# Fitting a nanobody to a Plasmodium malariae autophagy-related protein

An oily side chain gains from being buried, but a charged or polar one pays for leaving water unless it finds a partner. This site on an autophagy-related protein from Plasmodium malariae mixes both kinds: leucine, isoleucine and aromatic rings lie among lysines, an arginine and a glutamate. A binder has to cover the first group while accommodating the second.

The target sequence: MPSLKEEVPFENRVAETHKIRAKYPNRIPVVCEKASRSNLPEIEKKKFLVPMNMLVGEFKFILHQHINQSAYGSNMKMFREKTIYLFVNNIIPKTGLLMQELYEMYKDEDGYLYLEYSCESCFG

The starting binder, a 116-residue nanobody: QVQLQESGGGLVQAGGSLRLSCAASGNSDDIYEYGWYRQAPGKEREFVAGIRGTHTAYADSVKGRFTISRDNAKNTVYLQMNSLKPEDTAVYYCAADAGLGFLFYWGQGTQVTVSS

The predicted pose of the binder on its target:
């Protein structure tokens, strides 16, 4: 599947985040995409409005539940016990950081925070 | 599915207080944050306050005057509104966020009118 950056022009992404930040000043706009080499389910709703005061660990837990809910049929059983890794710029962020802190460190020029999710067993 | 019902609105003089209530019913297992928004005539709906567990957030215009709280046993969210100003006049809506912005459930709204 193409990434948000491939589907939506930069100026449109900037307009989206500007509107979102004005309307929801205590939230940050986040995009979570599947790492391309992972065989985890691809979530259809990849955009999130995340409270600034949510811990990274809290967000990871919620995302994990969302990925599991997106699994279908018997494949859901195969993925239930998998560890999900969340990445920003190819590093695993500390779960004790606030999402606001992560946003300030790694937000894109378009105003989105881009994260990827993967699992260790998806490499081999 | 969650249904939200606000109550406690009304007419109050400037400087007065009101407490709004939002009763949540139905399945609330997937609600990550409850909040209050308000809409004055001719304006867009704006954020007032939010609560997630023990974490709270407030719009700058209401900090120090309004307090959001939740009674988990009653599944009810409150907005204590003190030192009310005519500028606080609006319809106040309770909101429940399912899935971190995927889906908001909204109440019907309750009118708050602050007279000078």
């Amino acid at each position: 599947m193409p990434s948000l950056k491939e589907e939506v022009p930069f100026e449109n992404r900037v307009a989206e985040t500007h509107k979102i930040r004005a309307k929801y000043p205590n939230r940050i706009p986040v995009v979570c995409e599947k790492a391309s080499r992972s065989n985890l389910p691809e979530i259809e709703k990849k955009k999130f409005l995340v409270p600034m005061n949510m811990l990274v660990g809290e967000f990871k837990f919620i995302l994990h539940q969302h990925i599991n809910q997106s699994a279908y049929g018997s494949n859901m059983k195969m993925f239930r016990e998998k560890t999900i890794y969340l990445f920003v710029n190819n590093i695993i962020p500390k779960t004790g950081l606030l999402m606001q802190e992560l946003y300030e460190m790694y937000k894109d020029e378009d105003g989105y925070l881009y994260l990827e999710y993967s699992c260790e067993s998806c490499f081999g | 599915q969650v249904q939200l019902q606000e109550s406690g609105g009304g007419l109050v003089q400037a400087g007065g207080s009101l407490r709004l209530s939002c009763a949540a019913s139905g399945n609330s297992d997937d609600i990550y944050e409850y909040g209050w928004y308000r809409q004055a005539p001719g304006k867009e709906r704006e954020f007032v306050a939010g609560i997630r567990g023990t974490h709270t957030a407030y719009a700058d215009s209401v900090k120090g005057r309004f307090t959001i709280s939740r009674d988990n046993a009653k599944n009810t969210v409150y907005l204590q509104m003190n030192s009310l100003k005519p500028e606080d006049t609006a319809v106040y809506y309770c909101a429940a966020d399912a899935g971190l912005g995927f889906l908001f459930y909204w109440g019907q709204g309750t009118q708050v009118t602050v007279s000078s």

Residues are numbered sequentially along each chain, not by an antibody scheme, and CDR1, CDR2 and CDR3 are the nanobody's binding loops. All structures and binding effects here are computed, not measured. Each mutant is made from the best design so far and compared with it.

1. L100V shortens a CDR3 leucine that rests against the target's F48, M54, F59 and I62 and makes a backbone hydrogen bond with its L49. The substitution is predicted to impair binding. The model cannot place the mutant reliably, so its contacts are unknown. Valine is a carbon shorter and branches nearer the backbone, so it may fail to fill this hydrophobic patch.

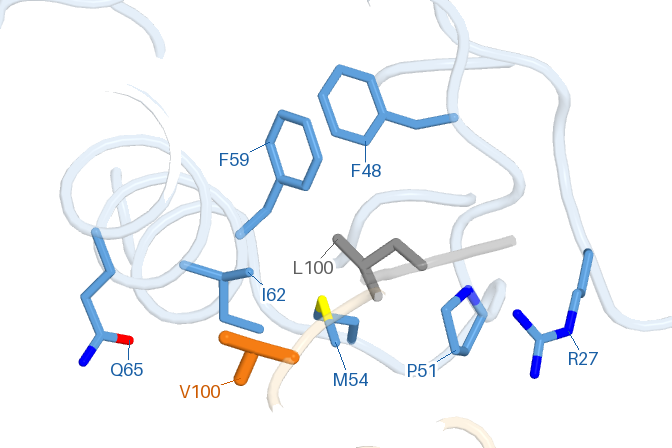
L100V laid onto the earlier design's pose near target F48, M54, F59 and I62, with the old side chain gray, the new one orange and target residues blue. Each close-up shows one of several predicted models, with close polar atoms joined by dashes; the discussion ignores those that don't recur across predictions.

2. Y32T+Y58K replaces two binder tyrosines: Y32 in CDR1 lies against the target's I62, and Y58 in CDR2 grazes its N26. This mutant is expected to bind more loosely. No dependable pose emerges. A small threonine may leave I62 exposed, though the new lysine could also be responsible.

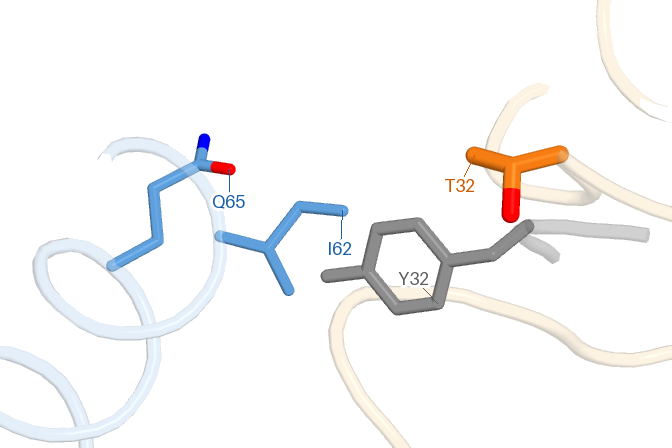
Y32T laid onto the earlier design's pose, beside target I62 and Q65.

3. Y58W puts a larger ring at the CDR2 position that only brushes the target's N26. Relative to the best design so far, it makes a roughly equivalent binder in the prediction, and it is not kept. Its placement is uncertain, but a residue on the fringe of the interface plausibly has little to gain from extra bulk.

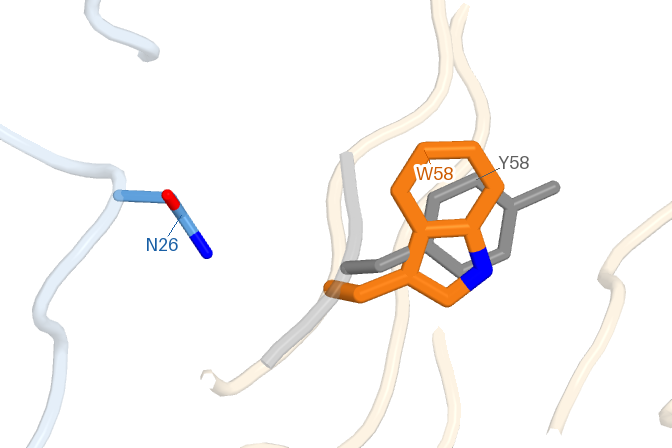
Y58W beside target N26.

4. G101M adds a long side chain to a CDR3 glycine that makes only glancing contact with the target's R27 and L49. Predicted binding drops. There is no trustworthy pose to inspect. Glycine allows backbone angles that other residues resist, and the loop may need that freedom, or simply lack room here.

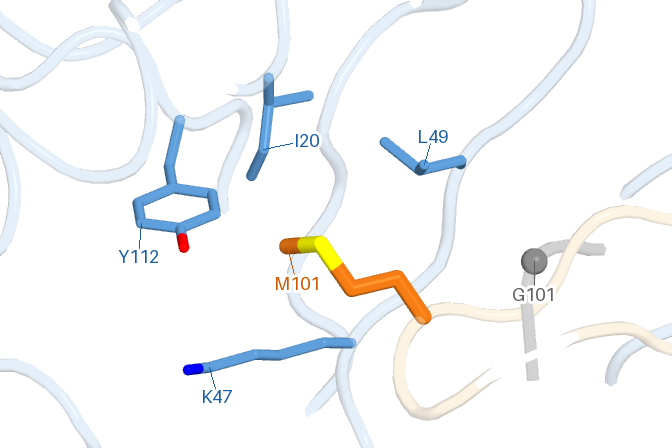
G101M near target I20, K47, L49 and Y112.

5. H55Q+Y58V changes two CDR2 residues, a histidine that leans on the target's N53 and the tyrosine at the edge of its N26. For this mutant, predicted binding deteriorates. The model settles on no clear arrangement. Both substitutions remove a flat ring, and either loss could be the costly one.

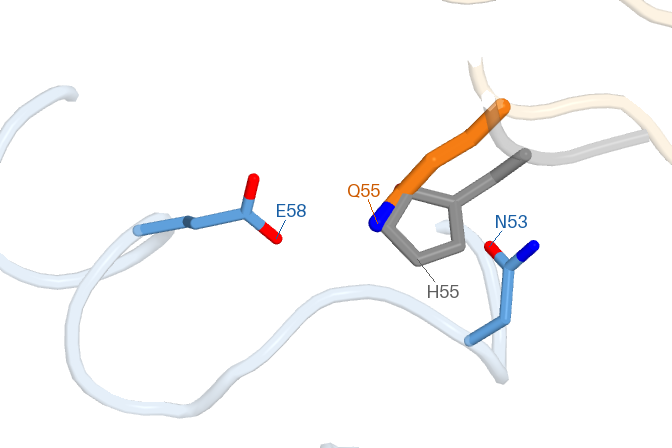
H55Q near target N53 and E58.

6. R52Q+G101W alters the CDR3 glycine and a CDR2 arginine. The binder's R52 hydrogen-bonds to the target's N53, including its backbone, lies against M54 and forms a salt bridge with E58. The pair is computed to weaken binding, and it yields no convincing pose. Glutamine gives up the arginine's charge and reach, while tryptophan may crowd the loop as methionine perhaps does; the effects cannot be separated.

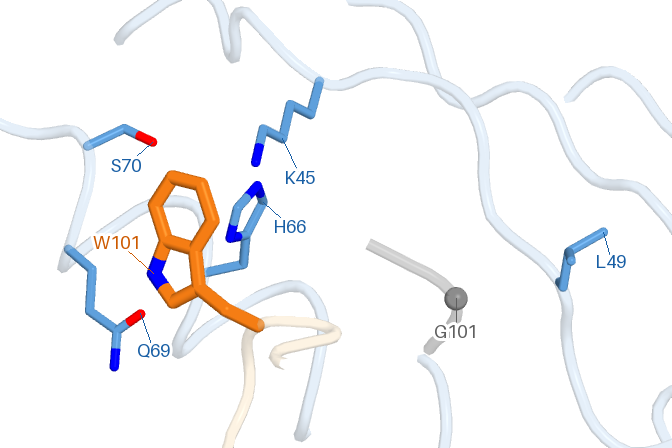
G101W laid onto the earlier design's pose, near target K45, L49, H66, Q69 and S70.

7. L100R puts a positive charge in place of the CDR3 leucine that sits among the target's F48, M54, F59 and I62. The mutant is predicted to hold the target more loosely. Its position is unresolved, but burying a charge among oily side chains is usually expensive. Together with the valine result, this suggests that both shape and hydrophobicity matter here.

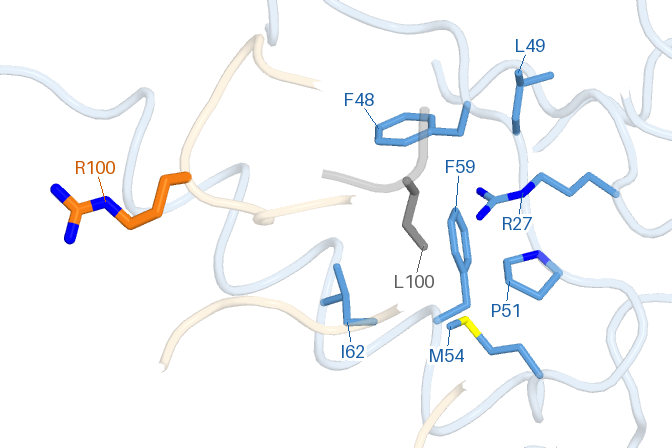
L100R laid onto the earlier design's pose, among target F48, M54, F59 and I62.

8. D97W+F102S changes two CDR3 residues. D97 forms a salt bridge with the target's R27, and F102 nestles against its K45, F48 and H66. Compared with the best design so far, the result is a poorer binder in the model, with no reliable pose. Tryptophan cannot supply an oxygen to the arginine, and serine has almost none of phenylalanine's nonpolar surface. Either could explain the decline.

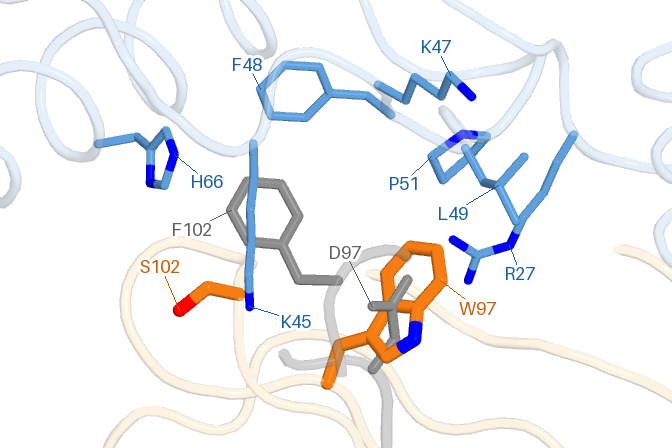
D97W+F102S laid onto the earlier design's pose, near target R27, K45, F48 and H66.

9. L100I+F102Y makes two conservative changes in CDR3, at the leucine on the target's F59 and I62 patch and the phenylalanine by its K45, F48 and H66. Computed binding falls. The new contacts cannot be read with confidence. Isoleucine branches close to the backbone, as valine does, and may fit badly for that reason, but the added tyrosine hydroxyl is also a suspect.

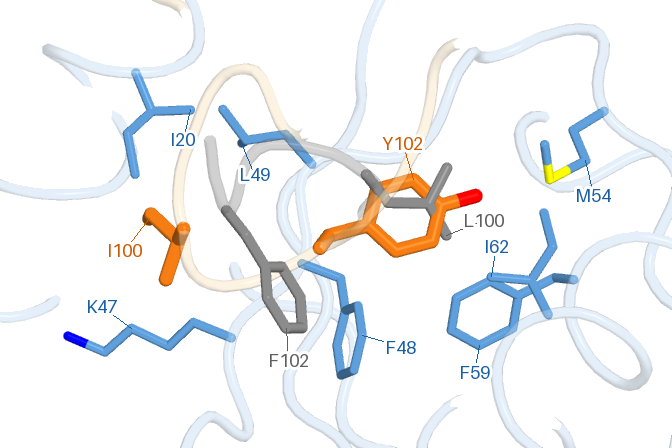
L100I+F102Y near target F48, L49, M54, F59 and I62.

10. R52Y+A57V replaces the CDR2 arginine that engages the target's N53, M54 and E58, along with a nearby alanine that touches its N26. Binding is expected to worsen for this mutant. The model offers no firm placement. A salt bridge is given up and a small contact residue is enlarged at the same time, so the result does not judge either substitution alone.

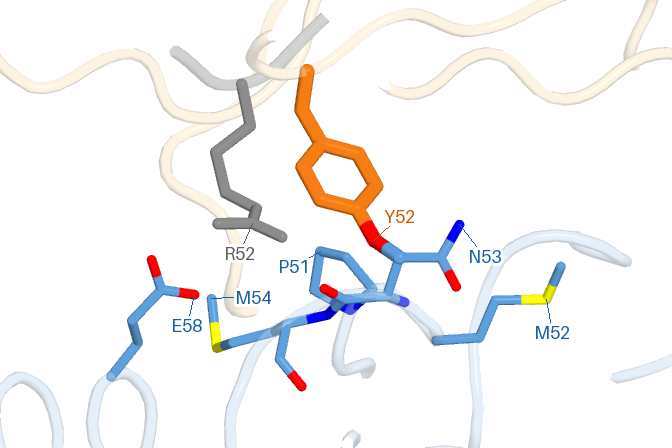
R52Y near target P51, N53, M54 and E58.

11. Y32T+F104Y removes the CDR1 ring from the target's I62 and adds a hydroxyl to a CDR3 phenylalanine that skims its Y24 and R27. The combination is predicted to impair binding, and its pose is uncertain. Both mutants containing Y32T have now fared worse, which casts suspicion on the threonine without isolating it.

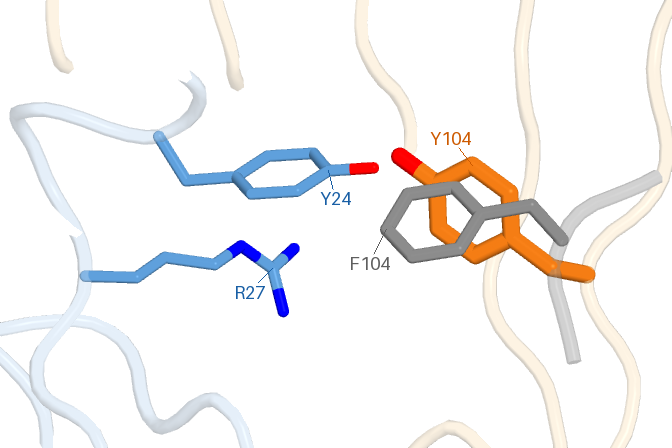
F104Y laid onto the earlier design's pose, beside target Y24 and R27.

12. Y32K changes only the CDR1 tyrosine that covers the target's I62. The modelled mutant binds more loosely. Although no dependable structure results, this single substitution does tie the loss to position 32. A broad ring probably covers the helical isoleucine better than a flexible, charged lysine or a short threonine can.

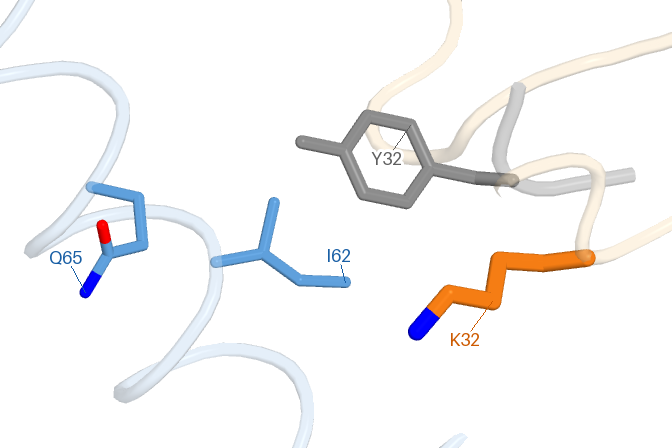
Y32K beside target I62 and Q65.

13. E33Y+T56Q replaces a CDR1 glutamate that forms a salt bridge with the target's R27, and a CDR2 threonine that barely reaches its N53. Against the best design so far, the prediction is a poorer binder. The complex is too uncertain to show new contacts. Losing the charge pair is the more obvious explanation, though the glutamine may contribute.

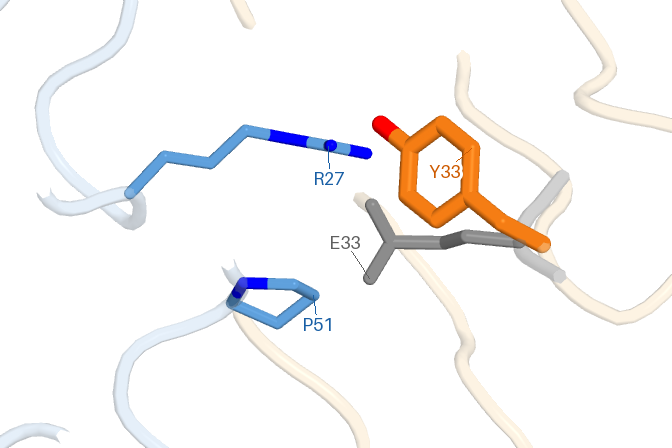
E33Y laid onto the earlier design's pose, near target R27 and P51.

14. D97Q+F102W neutralizes the CDR3 aspartate paired with the target's R27 and enlarges the ring that lies on its K45, F48 and H66. Predicted binding rises, and this becomes the best design so far. Q97 hydrogen-bonds to R27 and to the backbone of the target's L49. W102 occupies a different spot from the phenylalanine, against the target's E16, I20, K47, F48, L49 and Y112, with a hydrogen bond to the F48 backbone. Elsewhere, the binder's Y32 gains contact with M54, and its F104 and W106 settle on the target's Y24, while its R52 loses the bond to the N53 backbone. The large indole likely fills a hollow between helix and strand, and glutamine's amide can both donate and accept hydrogen bonds. The credit belongs to the pair, since neither is tested alone.

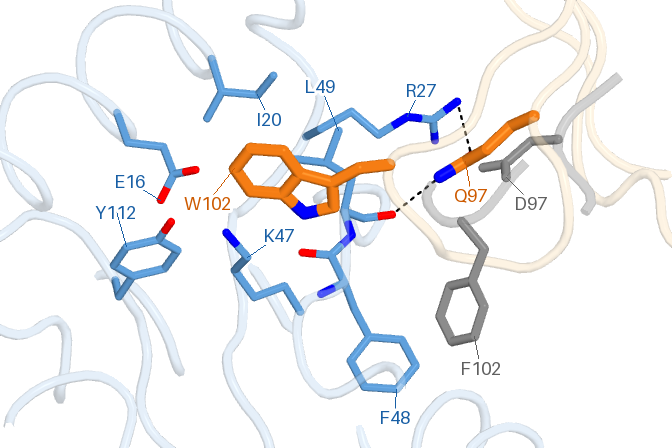
D97Q+F102W near target I20, R27, K47, F48, L49 and Y112.

15. Q97I+G101N replaces the new glutamine, bonded to the target's R27 and L49 backbone, and the CDR3 glycine, which now brushes its K47 and L49. For this mutant, computed binding deteriorates sharply. No credible pose is found. Isoleucine's side chain cannot make glutamine's hydrogen bonds, and asparagine may obstruct the loop where glycine leaves space.

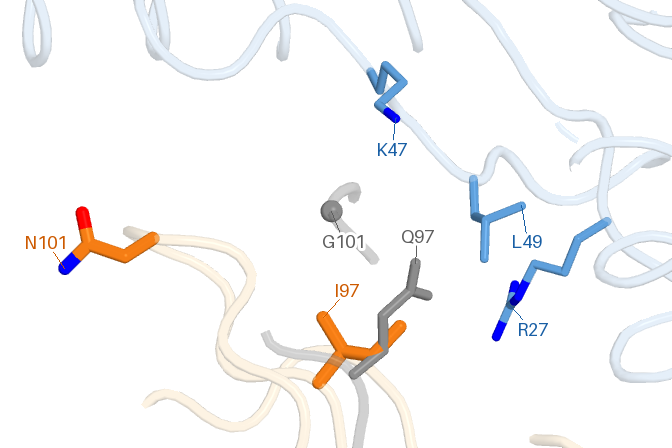
Q97I+G101N laid onto the earlier design's pose, near target R27, K47 and L49.

16. G101S+F104Q gives that glycine, close to the target's K47 and L49, a small side chain and replaces the CDR3 phenylalanine resting on its Y24. The pair is predicted to impair binding severely, and the model cannot place it with confidence. The lost ring could matter, but every mutant that replaces G101 has done worse, so even serine may be too much there.

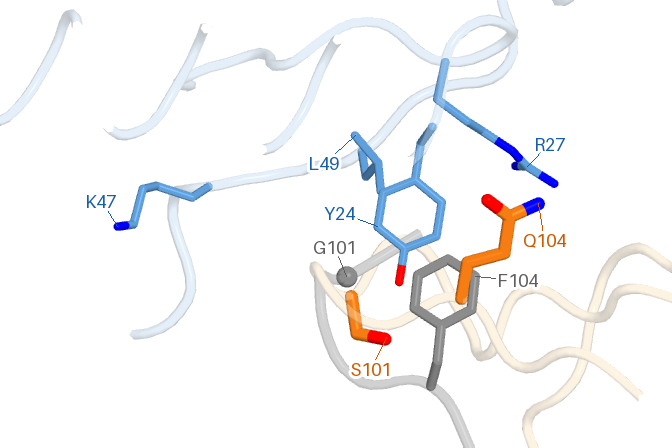
G101S+F104Q near target Y24, R27, K47 and L49.

17. L103E puts a negative charge at a CDR3 position with no consistent target contact. This mutant is expected to bind more tightly and becomes the best design so far, retaining Q97 and W102. E103 only grazes the target's K45, so direct contacts do not explain the gain. General attraction to nearby lysines, or the removal of an exposed oily side chain, might help.

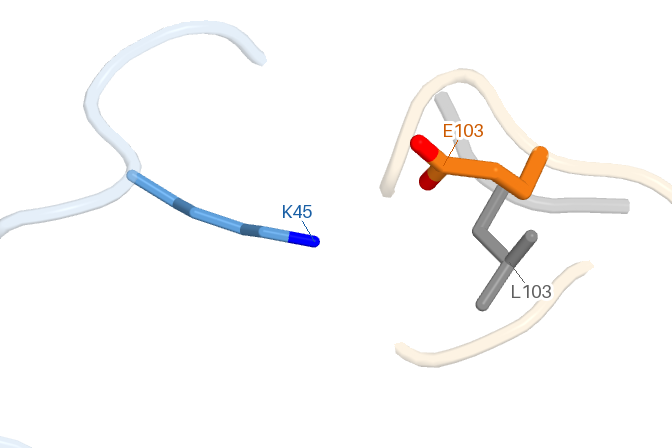
L103E beside target K45.

18. R52Y+F104D replaces the CDR2 arginine, which now touches the target's M54 and pairs with its E58, and the CDR3 phenylalanine on its Y24. Relative to the best design so far, the prediction is a far better binder, and both substitutions are kept. Y52 lies across the target's P51, N53 and M54 and hydrogen-bonds to E58. D104 stays against Y24 and adds a salt bridge with R27. The binder's E33 gains a hydrogen bond to the target's N26, its H55 regains contact with N53, and its L100 regains contact with F48. Meanwhile Q97 loses its hydrogen bond to R27, and W102 its bond to the F48 backbone. Tyrosine seems to offer a broad face while still satisfying E58, and aspartate complements the arginine's charge. R52Y fares worse in mutant 10, alongside A57V and on the starting sequence, so its value may depend on context, or F104D may carry the gain.

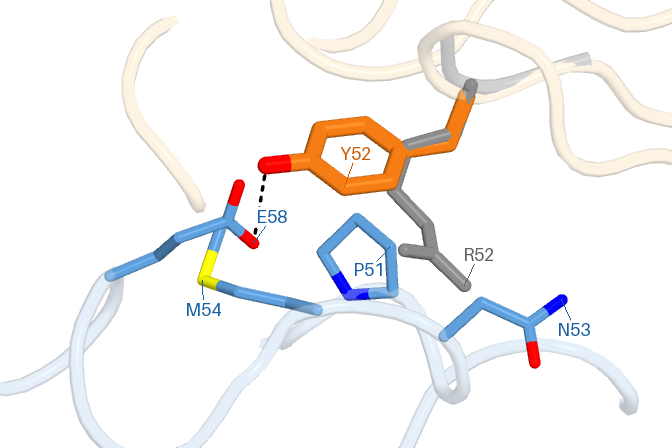
R52Y near target P51, N53, M54 and E58, with the old binder laid onto the new pose.

The best design overall carries R52Y+D97Q+F102W+L103E+F104D. It is predicted to bind far better than the starting nanobody, though the modelled interface is only moderately confident.

The final sequence: QVQLQESGGGLVQAGGSLRLSCAASGNSDDIYEYGWYRQAPGKEREFVAGIYGTHTAYADSVKGRFTISRDNAKNTVYLQMNSLKPEDTAVYYCAAQAGLGWEDYWGQGTQVTVSS

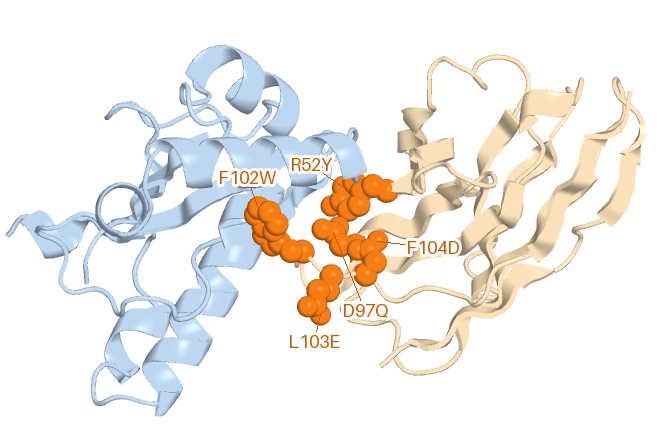
The whole final complex, with the target pale blue, the binder pale orange and the side chains that differ from the start as orange spheres.

What does this target want from a binder? The predictions favor a CDR3 that grips the target's L49 backbone, through the binder's L100 backbone and Q97 side chain, and covers the hydrophobic surface on either side. That means leucine at binder position 100 against F48, P51, M54, F59 and I62, and tryptophan at 102 against I20, P29, K47, L49 and Y112, with glycine between them.

Around that core, the models favor tyrosine at binder position 32 over the target's M54 and I62, and acidic residues at 33 and 104 facing its R27. In that setting, tyrosine at 52 covers the target's P51, N53 and M54 and reaches E58, and glutamate at 103 helps for less clear reasons. The binder's framework aromatics Y37, F47 and W106 cover the target's Y24 to N26 loop, although they are never varied.

The predictions argue against valine or arginine at binder position 100, lysine at 32 and any side chain tried at 101. With less certainty, because these changes come only in pairs, they also discourage isoleucine at 100, a small residue at 32 or 102, a hydrophobic one at 97 and removal of the acid at 33.